Interviewer: What surface does the binder cover on our target, the bacterial ribosome maturation factor RimM?

Designer: Mostly strands and loops, where hydrophobic side chains lie among charged ones. The 77-residue minibinder pairs its N-terminal strand with a target strand and lays two helices against the neighboring surface. All the structures and binding effects here are computed predictions, not laboratory measurements.

Interviewer: The target sequence is: MTSMGDGEARRLRVGQVVRPHGVEGRLKVKWLAPDVPVVAKALLYLGEGEGAPALQVAAATPMKPPFVLLAVAGCDTFEAADGLRGATLWMAREALPKLEEGAYYVADLLGMRVETVSGAPLGEVAEVIETGAADVYVVRGAGGELLLPAIREVVRRIDPEARRIVVTPLPGMVG

The starting binder is: MKRAIIVDEQDPPQIFFIVLEAAALLAERENGFELALKNFEQVREAYEREKSRFSPEEAERLERRFEEVRRRLEARR

A model of the two together, with the target as the first chain:
């Protein structure tokens, strides 16, 4: 079984090691998931693939955003930390913090089927654009692509188990 | 990795601003020009159908924003 592109697309990139911090093995990490807090006991991986080594976080200290200072088990020297310079850090999807109702990880939204409240298919979520006021879903379907604002008036329901989003069409765009 | 939320209901003019801002962002991307242009045209068409729902002040603001985005798309051509 390959670990890439099969049933494993279950790791998400959460950060990257910039450089060692100090001489006792700490890591300066650029944290790429601002809404996912880094906590002690988090389990990270040095790659997306099944064979990538695991890193057990022992301590996480905030630095100036977007950086955090990590101590990881078994990384106790400058040389060990320097060996991780540039490494990408990944987290199992199942290990991500559970979100409040009405909140979703963007990675989970990608690929969801989108249909109107009447059941007419519009396509799949291809991208989520952040505009400052609300996110906008790019939905790609047979008729092309369209932009749907992620507001309660438009997005009526998201069903993660069914991988389905139900929307009310924008005024004047789709009946 | 980001999280996304469903924002509370917005007034109709705000819905058009949101989608228009997304089109403007797409227009700045290397591979986003065609999508931005297509969606700009769709949003404009929808706005023209719904224009009577807006106050004169709201319509003026939206018209100004549409013209700004149109000019940027024209400059990228």
């Amino acid at each position: 079984m390959t670990s890439m592109g099969d049933g494993e697309a279950r790791r998400l990139r959460v950060g990257q090691v910039v450089r060692p911090h100090g001489v006792e093995g700490r890591l300066k990490v650029k944290w790429l998931a601002p809404d996912v807090p880094v906590v002690a006991k988090a389990l990270l991986y040095l790659g997306e693939g099944e064979g990538a080594p695991a890193l057990q976080v022992a301590a996480a200290t905030p630095m100036k955003p977007p950086f955090v200072l990590l101590a990881v088990a078994g990384c106790d020297t400058f040389e060990a930390a320097d060996g991780l310079r540039g490494a990408t850090l990944w987290m199992a999807r199942e290990a991500l913090p559970k979100l409040e109702e009405g909140a979703y990880y963007v990675a989970d939204l990608l690929g969801m089927r989108v249909e109107t409240v009447s059941g007419a298919p519009l396509g799949e979520v291809a991208e989520v654009i952040e505009t400052g006021a609300a996110d906008v879903y790019v939905v790609r379907g047979a008729g092309g692509e369209l932009l749907l604002p992620a507001i309660r008036e438009v997005v009526r329901r998201i069903d993660p188990e069914a991988r389905r989003i139900v929307v009310t069409p924008l005024p004047g765009m789709v009946g | 990795m980001k999280r996304a939320i469903i924002v509370d209901e917005q007034d109709p003019p705000q819905i058009f601003f949101i989608v228009l801002e997304a089109a403007a962002l797409l227009a700045e991307r290397e591979n986003g020009f065609e999508l931005a242009l297509k969606n700009f045209e769709q949003v404009r068409e929808a706005y023209e159908r719904e224009k009577s729902r807006f106050s004169p002040e709201e319509a003026e603001r939206l018209e100004r924003r549409f013209e700004e985005v149109r000019r940027r798309l024209e400059a990228r051509r």

Each round mutates the working design, the best binder so far, and is judged against it. We begin with K2->F. The binder's loop lysine has a backbone hydrogen bond to target V106 and a salt bridge to E130. What is the predicted effect on binding?

Designer: Improvement. F2 keeps the backbone bond and settles among target L12, V14, A33, V36 and Y105, while binder M1 moves over to V106, V128 and E130. Covering that hydrophobic patch with a ring probably outweighs the lost salt bridge. F2 joins the working design.

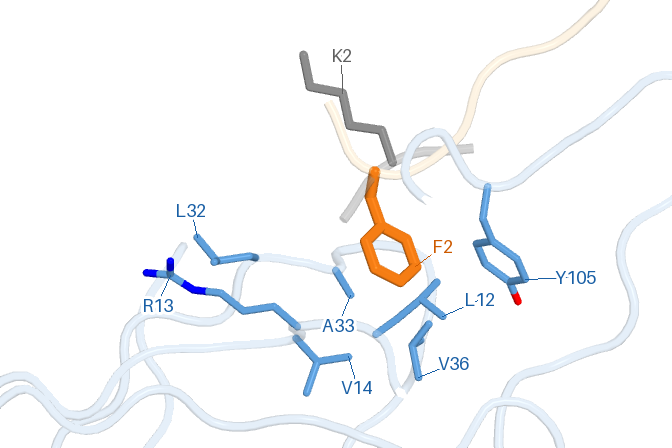
K2->F near target L12, V14, A33, V36 and Y105, with the old side chain gray, the new one orange and target residues blue. Each close-up shows one of several predicted models, with close polar atoms joined by dashes; a bond that most other predictions lack is treated as absent in the text.

Interviewer: Next is I6->L + L25->W + L26->H. Just past the binder's strand, I6 nestles against target Y104, I151, R152, V155 and I158. In the first helix, L25 touches target T131, and L26 meets I129 and L147. Does the model say this helps or hurts?

Designer: It hurts badly. L6 loses target Y104 and I158, W25 shifts to I129, and H26 trades its hydrophobic contacts for a hydrogen bond to E145. Poorer nonpolar packing is plausible, but no single mutation can be blamed.

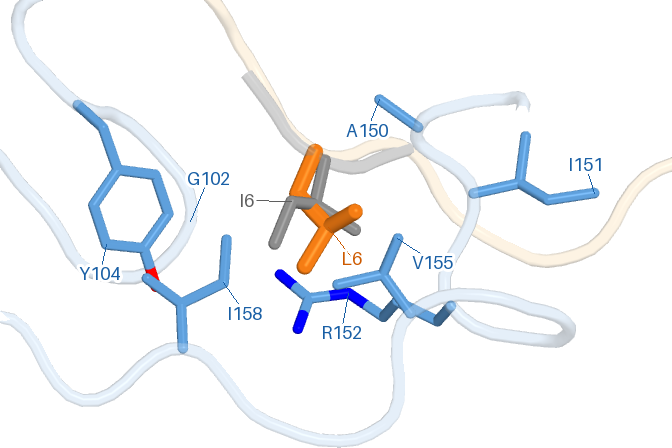
I6->L near target Y104, I151, R152, V155 and I158.

Interviewer: In F2->N + I5->V + A22->L, binder F2 fills its hydrophobic patch, strand residue I5 touches target A103, and A22 in the first helix meets V136. Would you keep or drop this variant?

Designer: Drop it; predicted binding suffers greatly. N2 retains only the backbone bond, V5 still touches target A103, and L22 adds L147, P149 and M173 as the pose shifts. Losing the ring may matter, though the larger L22 could also displace the helix.

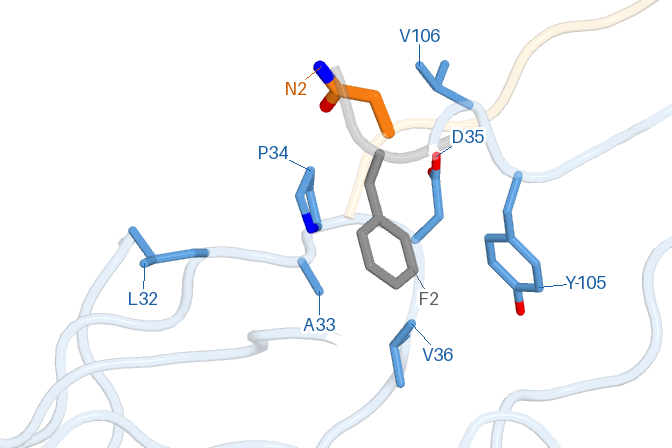
F2->N near target A33, V36, Y105 and V106.

Interviewer: Take I6->D + D8->E + N39->I. Binder I6 occupies its largely hydrophobic site, loop residue D8 grazes target I151 and R152, and N39 in the second helix rests on L147. Would this help or hurt the modelled interaction?

Designer: Hurt, by a lot. D6 only skims the target, although E8 makes backbone bonds to target A150 and R152, and I39 still touches L147. I suspect the charge replacing I6, but this round doesn't isolate it.

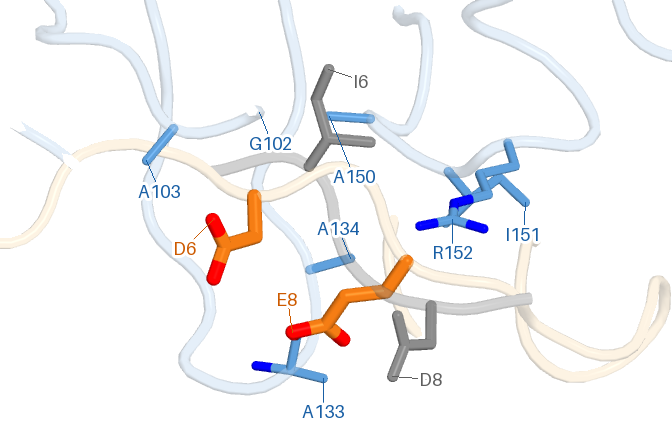
I6->D + D8->E near target G102, A103, A150, I151 and R152.

Interviewer: Binder I18, in the first helix, lies against target A133 and A134. What happens to predicted binding with I18->V?

Designer: It gets weaker. V18 reaches only A134, and the binder's V7 and E9 also lose contacts. Valine is one carbon smaller, which seemingly leaves this shallow surface less well covered. I18 stays.

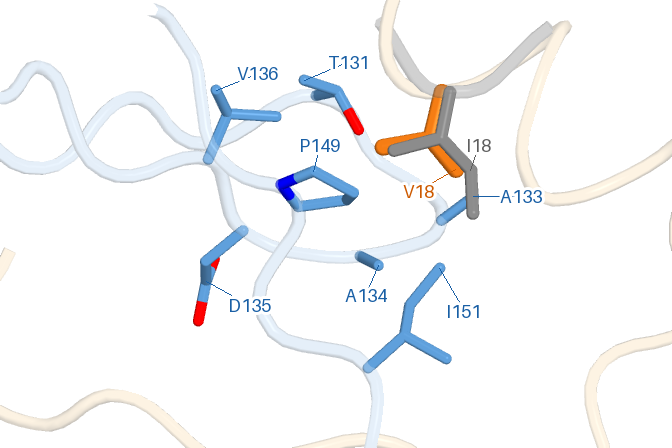
I18->V near target A133 and A134.

Interviewer: Now K38->R, where the lysine in the binder's second helix just brushes target E145. A verdict on the predicted effect?

Designer: None. R38 forms a salt bridge with E145, while binder L35 loses target L147. A surface charge pair competes with water and may gain little. The working design stands.

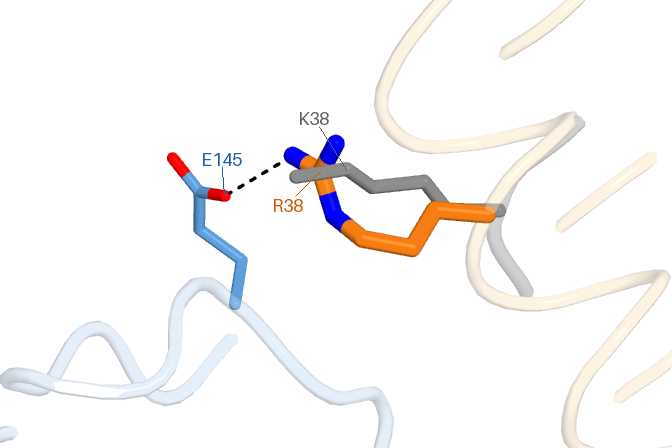
K38->R near target E145.

Interviewer: The binder's N-terminal methionine touches target V106, V128, E130 and D135. Is M1->Q expected to help or hurt?

Designer: Neither. Q1 keeps V106 and E130, loses V128 and hydrogen bonds to D135. This partly polar site appears to accept either side chain, and M1 remains.

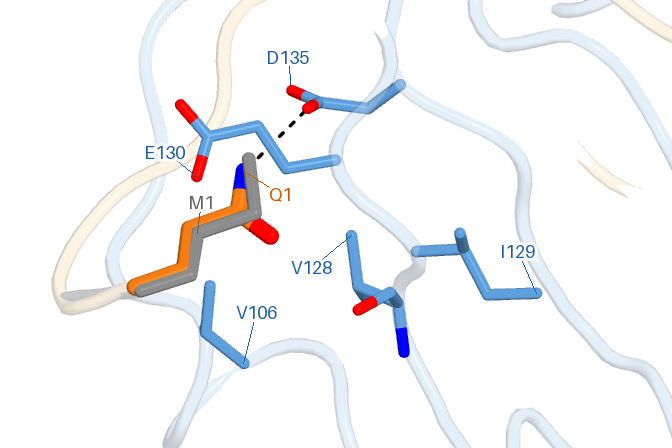
M1->Q near target V106, V128, E130 and D135.

Interviewer: Binder V7, in the loop after the strand, touches target I151 and makes backbone bonds to A150 and R152. Would you keep or drop V7->T?

Designer: Keep it; predicted binding improves. T7 preserves the backbone bonds but loses I151, and binder I18 loses target A133. Threonine resembles valine in shape, with a hydroxyl replacing a methyl, but the contacts don't explain the gain.

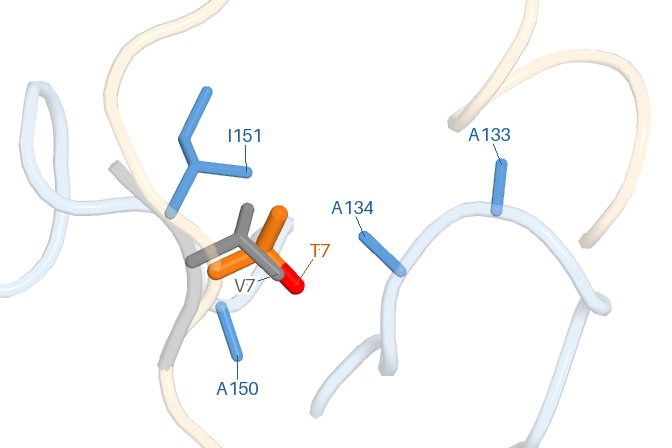
V7->T near target A133, A134, A150 and I151.

Interviewer: G32, in the loop between the binder's helices, has no lasting contact with the target. Would G32->R help or hurt the predicted interaction?

Designer: Neither, really. R32 forms salt bridges with target E127 and E145, but the cost of pinning down a long, flexible side chain may offset them. The working design keeps glycine.

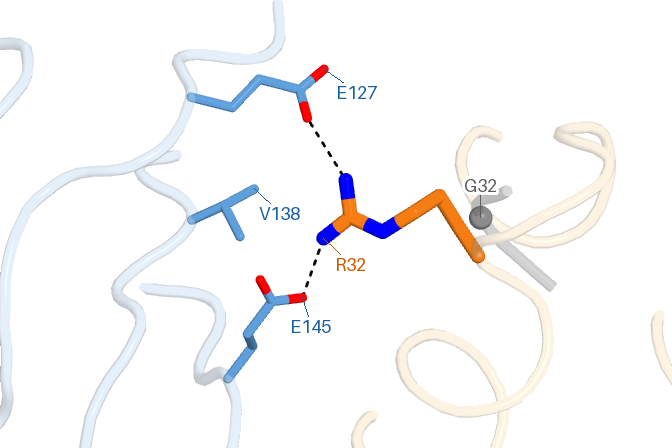
G32->R near target E127, V138 and E145.

Interviewer: Consider V19->M + G32->R + L35->V. In the binder's first helix, V19 touches target P149; G32 has no steady partner; and L35 in the second helix meets target V138, E145 and L147. What happens to modelled binding?

Designer: It improves, so all three carry forward. M19 spreads across target L147, P149 and M173. R32 pairs with E127 and E145, though near the positive R140, and V35 retains only E145. Methionine's longer hydrophobic reach is a plausible cause, since R32 alone changes little, but the credit can't be separated.

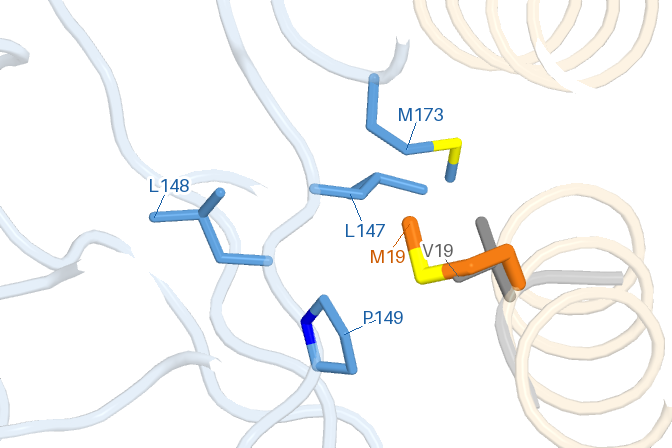
V19->M near target L147, P149 and M173.

Interviewer: Then comes E21->Q + R32->D + R49->Y. Binder E21, in the first helix, touches target T131; R32 has its salt bridges; and R49, in the second helix, grazes target G172. The predicted consequence?

Designer: None. Q21 still touches target T131, D32 has no steady partner, and Y49 lies against P171 and G172. The salt bridges look dispensable, although opposing effects could cancel. Nothing carries forward.

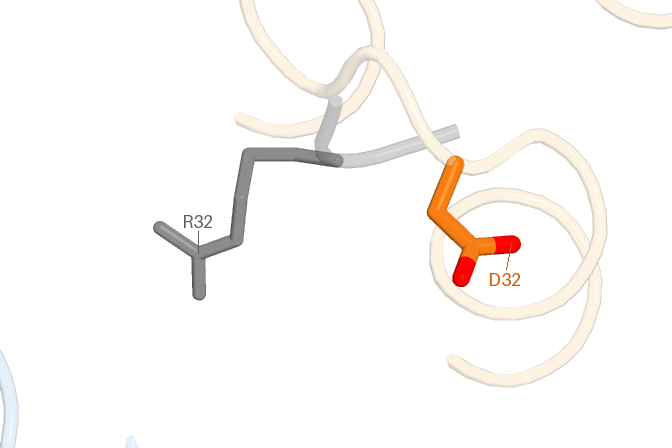
R32->D, with the old binder laid onto the new pose and no target residue close enough to draw.

Interviewer: Binder E30, between the helices, makes no consistent target contact. Is E30->P predicted to help or hurt?

Designer: Neither. P30 stays clear of the target too, and the loop apparently tolerates proline's restricted backbone. E30 stays.

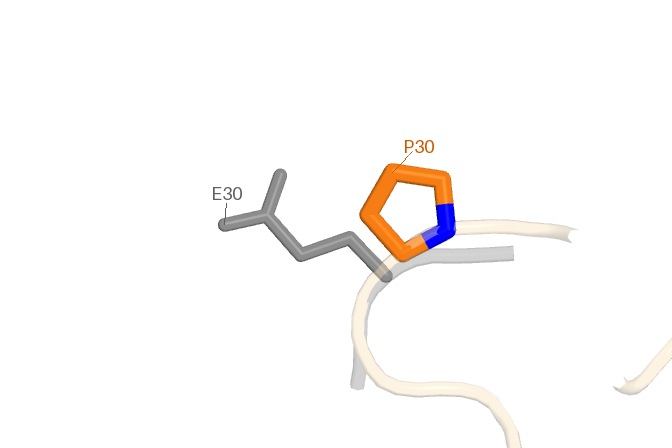
E30->P, with no target residue close enough to draw.

Interviewer: M1->Q comes up on the updated working design, where the methionine still meets target V106, V128, E130 and D135. Keep it or drop it?

Designer: Either way; predicted binding doesn't shift. Q1 again gives up V128 and hydrogen bonds to D135, apparently an even trade. We stay with M1.

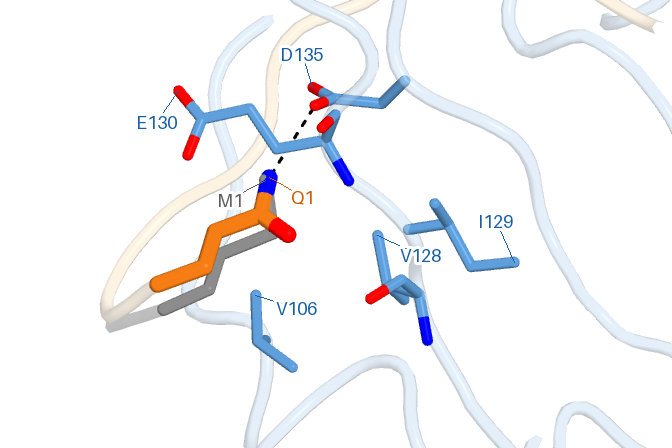
M1->Q beside target V106, V128, E130 and D135.

Interviewer: Binder strand residue I5 touches target A103, and its backbone hydrogen bonds to D135. Would I5->H help or hurt the computed interaction?

Designer: Neither, really. H5 preserves both, suggesting that backbone placement matters more here than the side chain. I5 remains.

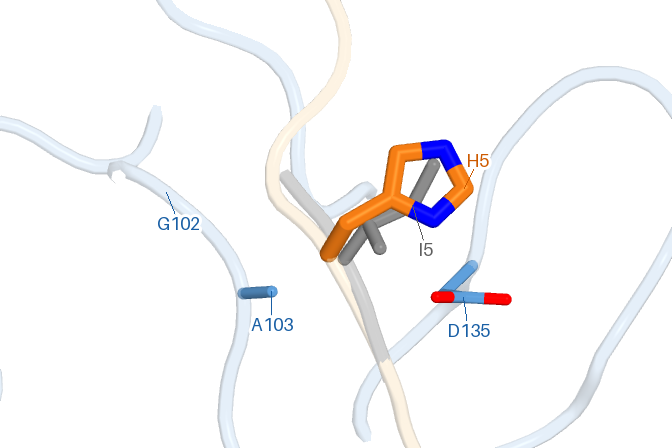
I5->H near target G102, A103 and D135.

Interviewer: V43, in the binder's second helix, only just reaches target M173. What happens to predicted binding with V43->M?

Designer: Nothing much. M43 merely brushes target G172 and M173, so its extra length probably buries little surface. It isn't adopted.

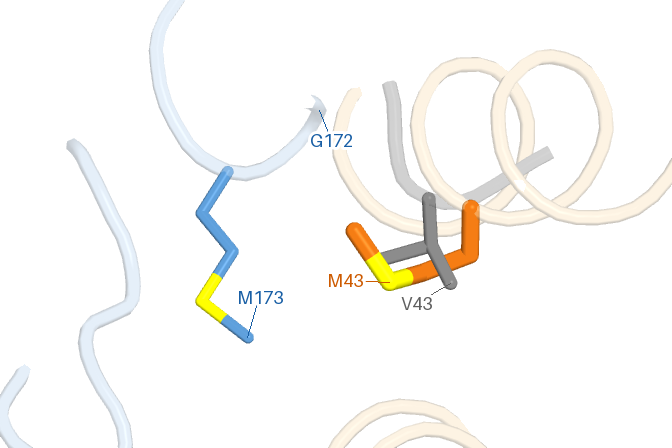
V43->M near target G172 and M173.

Interviewer: The backbone of binder loop residue Q10 hydrogen bonds to target E153. Can you give the predicted effect of Q10->M?

Designer: None. M10 keeps that bond and adds contact with target I151, perhaps too peripheral to matter. Q10 stays.

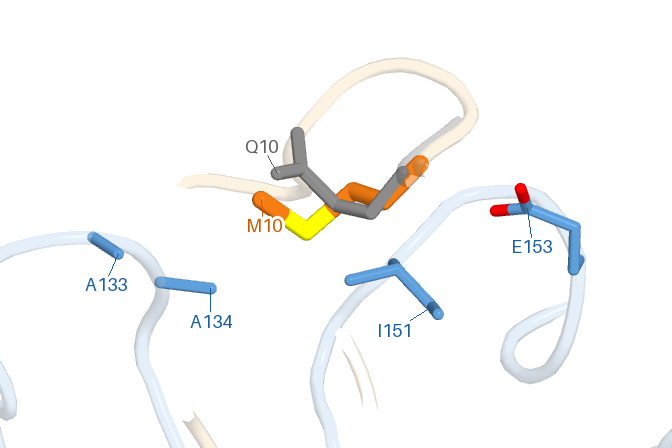
Q10->M near target I151 and E153.

Interviewer: Binder R32 pairs with target E127 and E145, close to R140. Does the model have R32->N helping or hurting?

Designer: Neither. N32 has no steady target contact, and nearby contacts rearrange, with binder L26 gaining target V138. This again suggests the salt bridges add little. The working design retains R32.

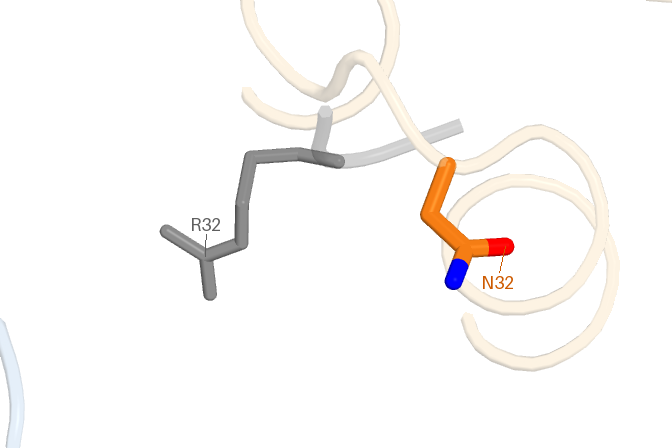
R32->N, with the old binder laid onto the new pose and no target residue close enough to draw.

Interviewer: Now I6->D alone. The isoleucine sits against target Y104, I151, R152, V155 and I158, with a backbone bond to G102. Would you keep or drop it?

Designer: Drop it; predicted binding suffers severely. D6 gains a salt bridge with target R152 but loses the other contacts, and the binder's N-terminus rearranges. A short, charged side chain presumably cannot replace that hydrophobic anchor. This could also account for the earlier loss with D6.

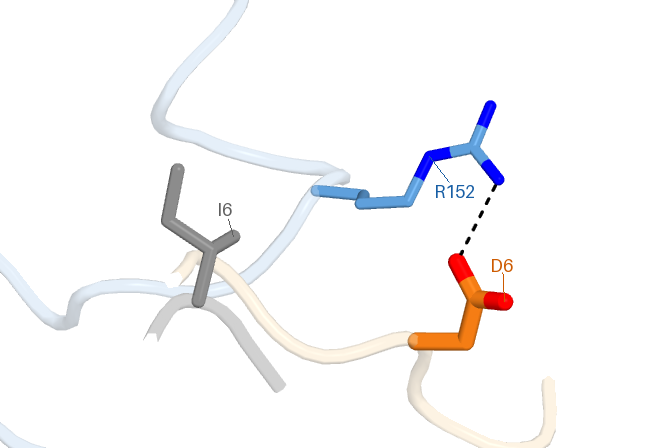
I6->D near target R152, with the old binder laid onto the new pose.

Interviewer: Which design comes out best overall?

Designer: The one carrying K2->F + V7->T + V19->M + G32->R + L35->V. It is predicted to bind far better than the start, with a confidently modelled interface.

Its sequence is: MFRAIITDEQDPPQIFFIMLEAAALLAERENRFEVALKNFEQVREAYEREKSRFSPEEAERLERRFEEVRRRLEARR

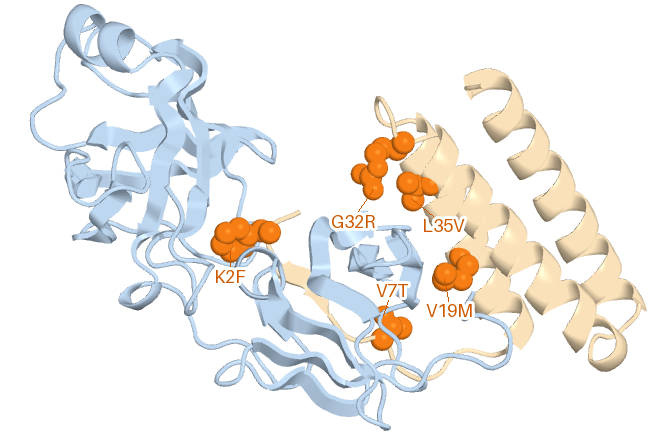
The whole final complex, with the target pale blue, the binder pale orange and the side chains that differ from the start as orange spheres.

Interviewer: So what does this target want from a binder?

Designer: The predictions favor an N-terminal stretch whose backbone pairs with target G102, Y104 and V106, held by two hydrophobic anchors. Those are an aromatic ring at binder position 2, against target L12, V14, V36 and Y105, and isoleucine at position 6, against Y104, I151, V155 and I158. Threonine is preferred to valine at position 7.

In the binder's first helix, they favor isoleucine at position 18. Methionine at 19, reaching target L147, P149 and M173, is favored together with R32 and V35. A22, L25 and L26 are worth keeping, though they change only in combinations. Binder positions 1, 5, 10, 30, 32, 38 and 43 tolerate the substitutions tried.

Avoid aspartate at position 6, shortening I18, and trading hydrophobic anchors for polar contacts. Extra salt bridges at the edge of this interface bring no predicted gain on their own.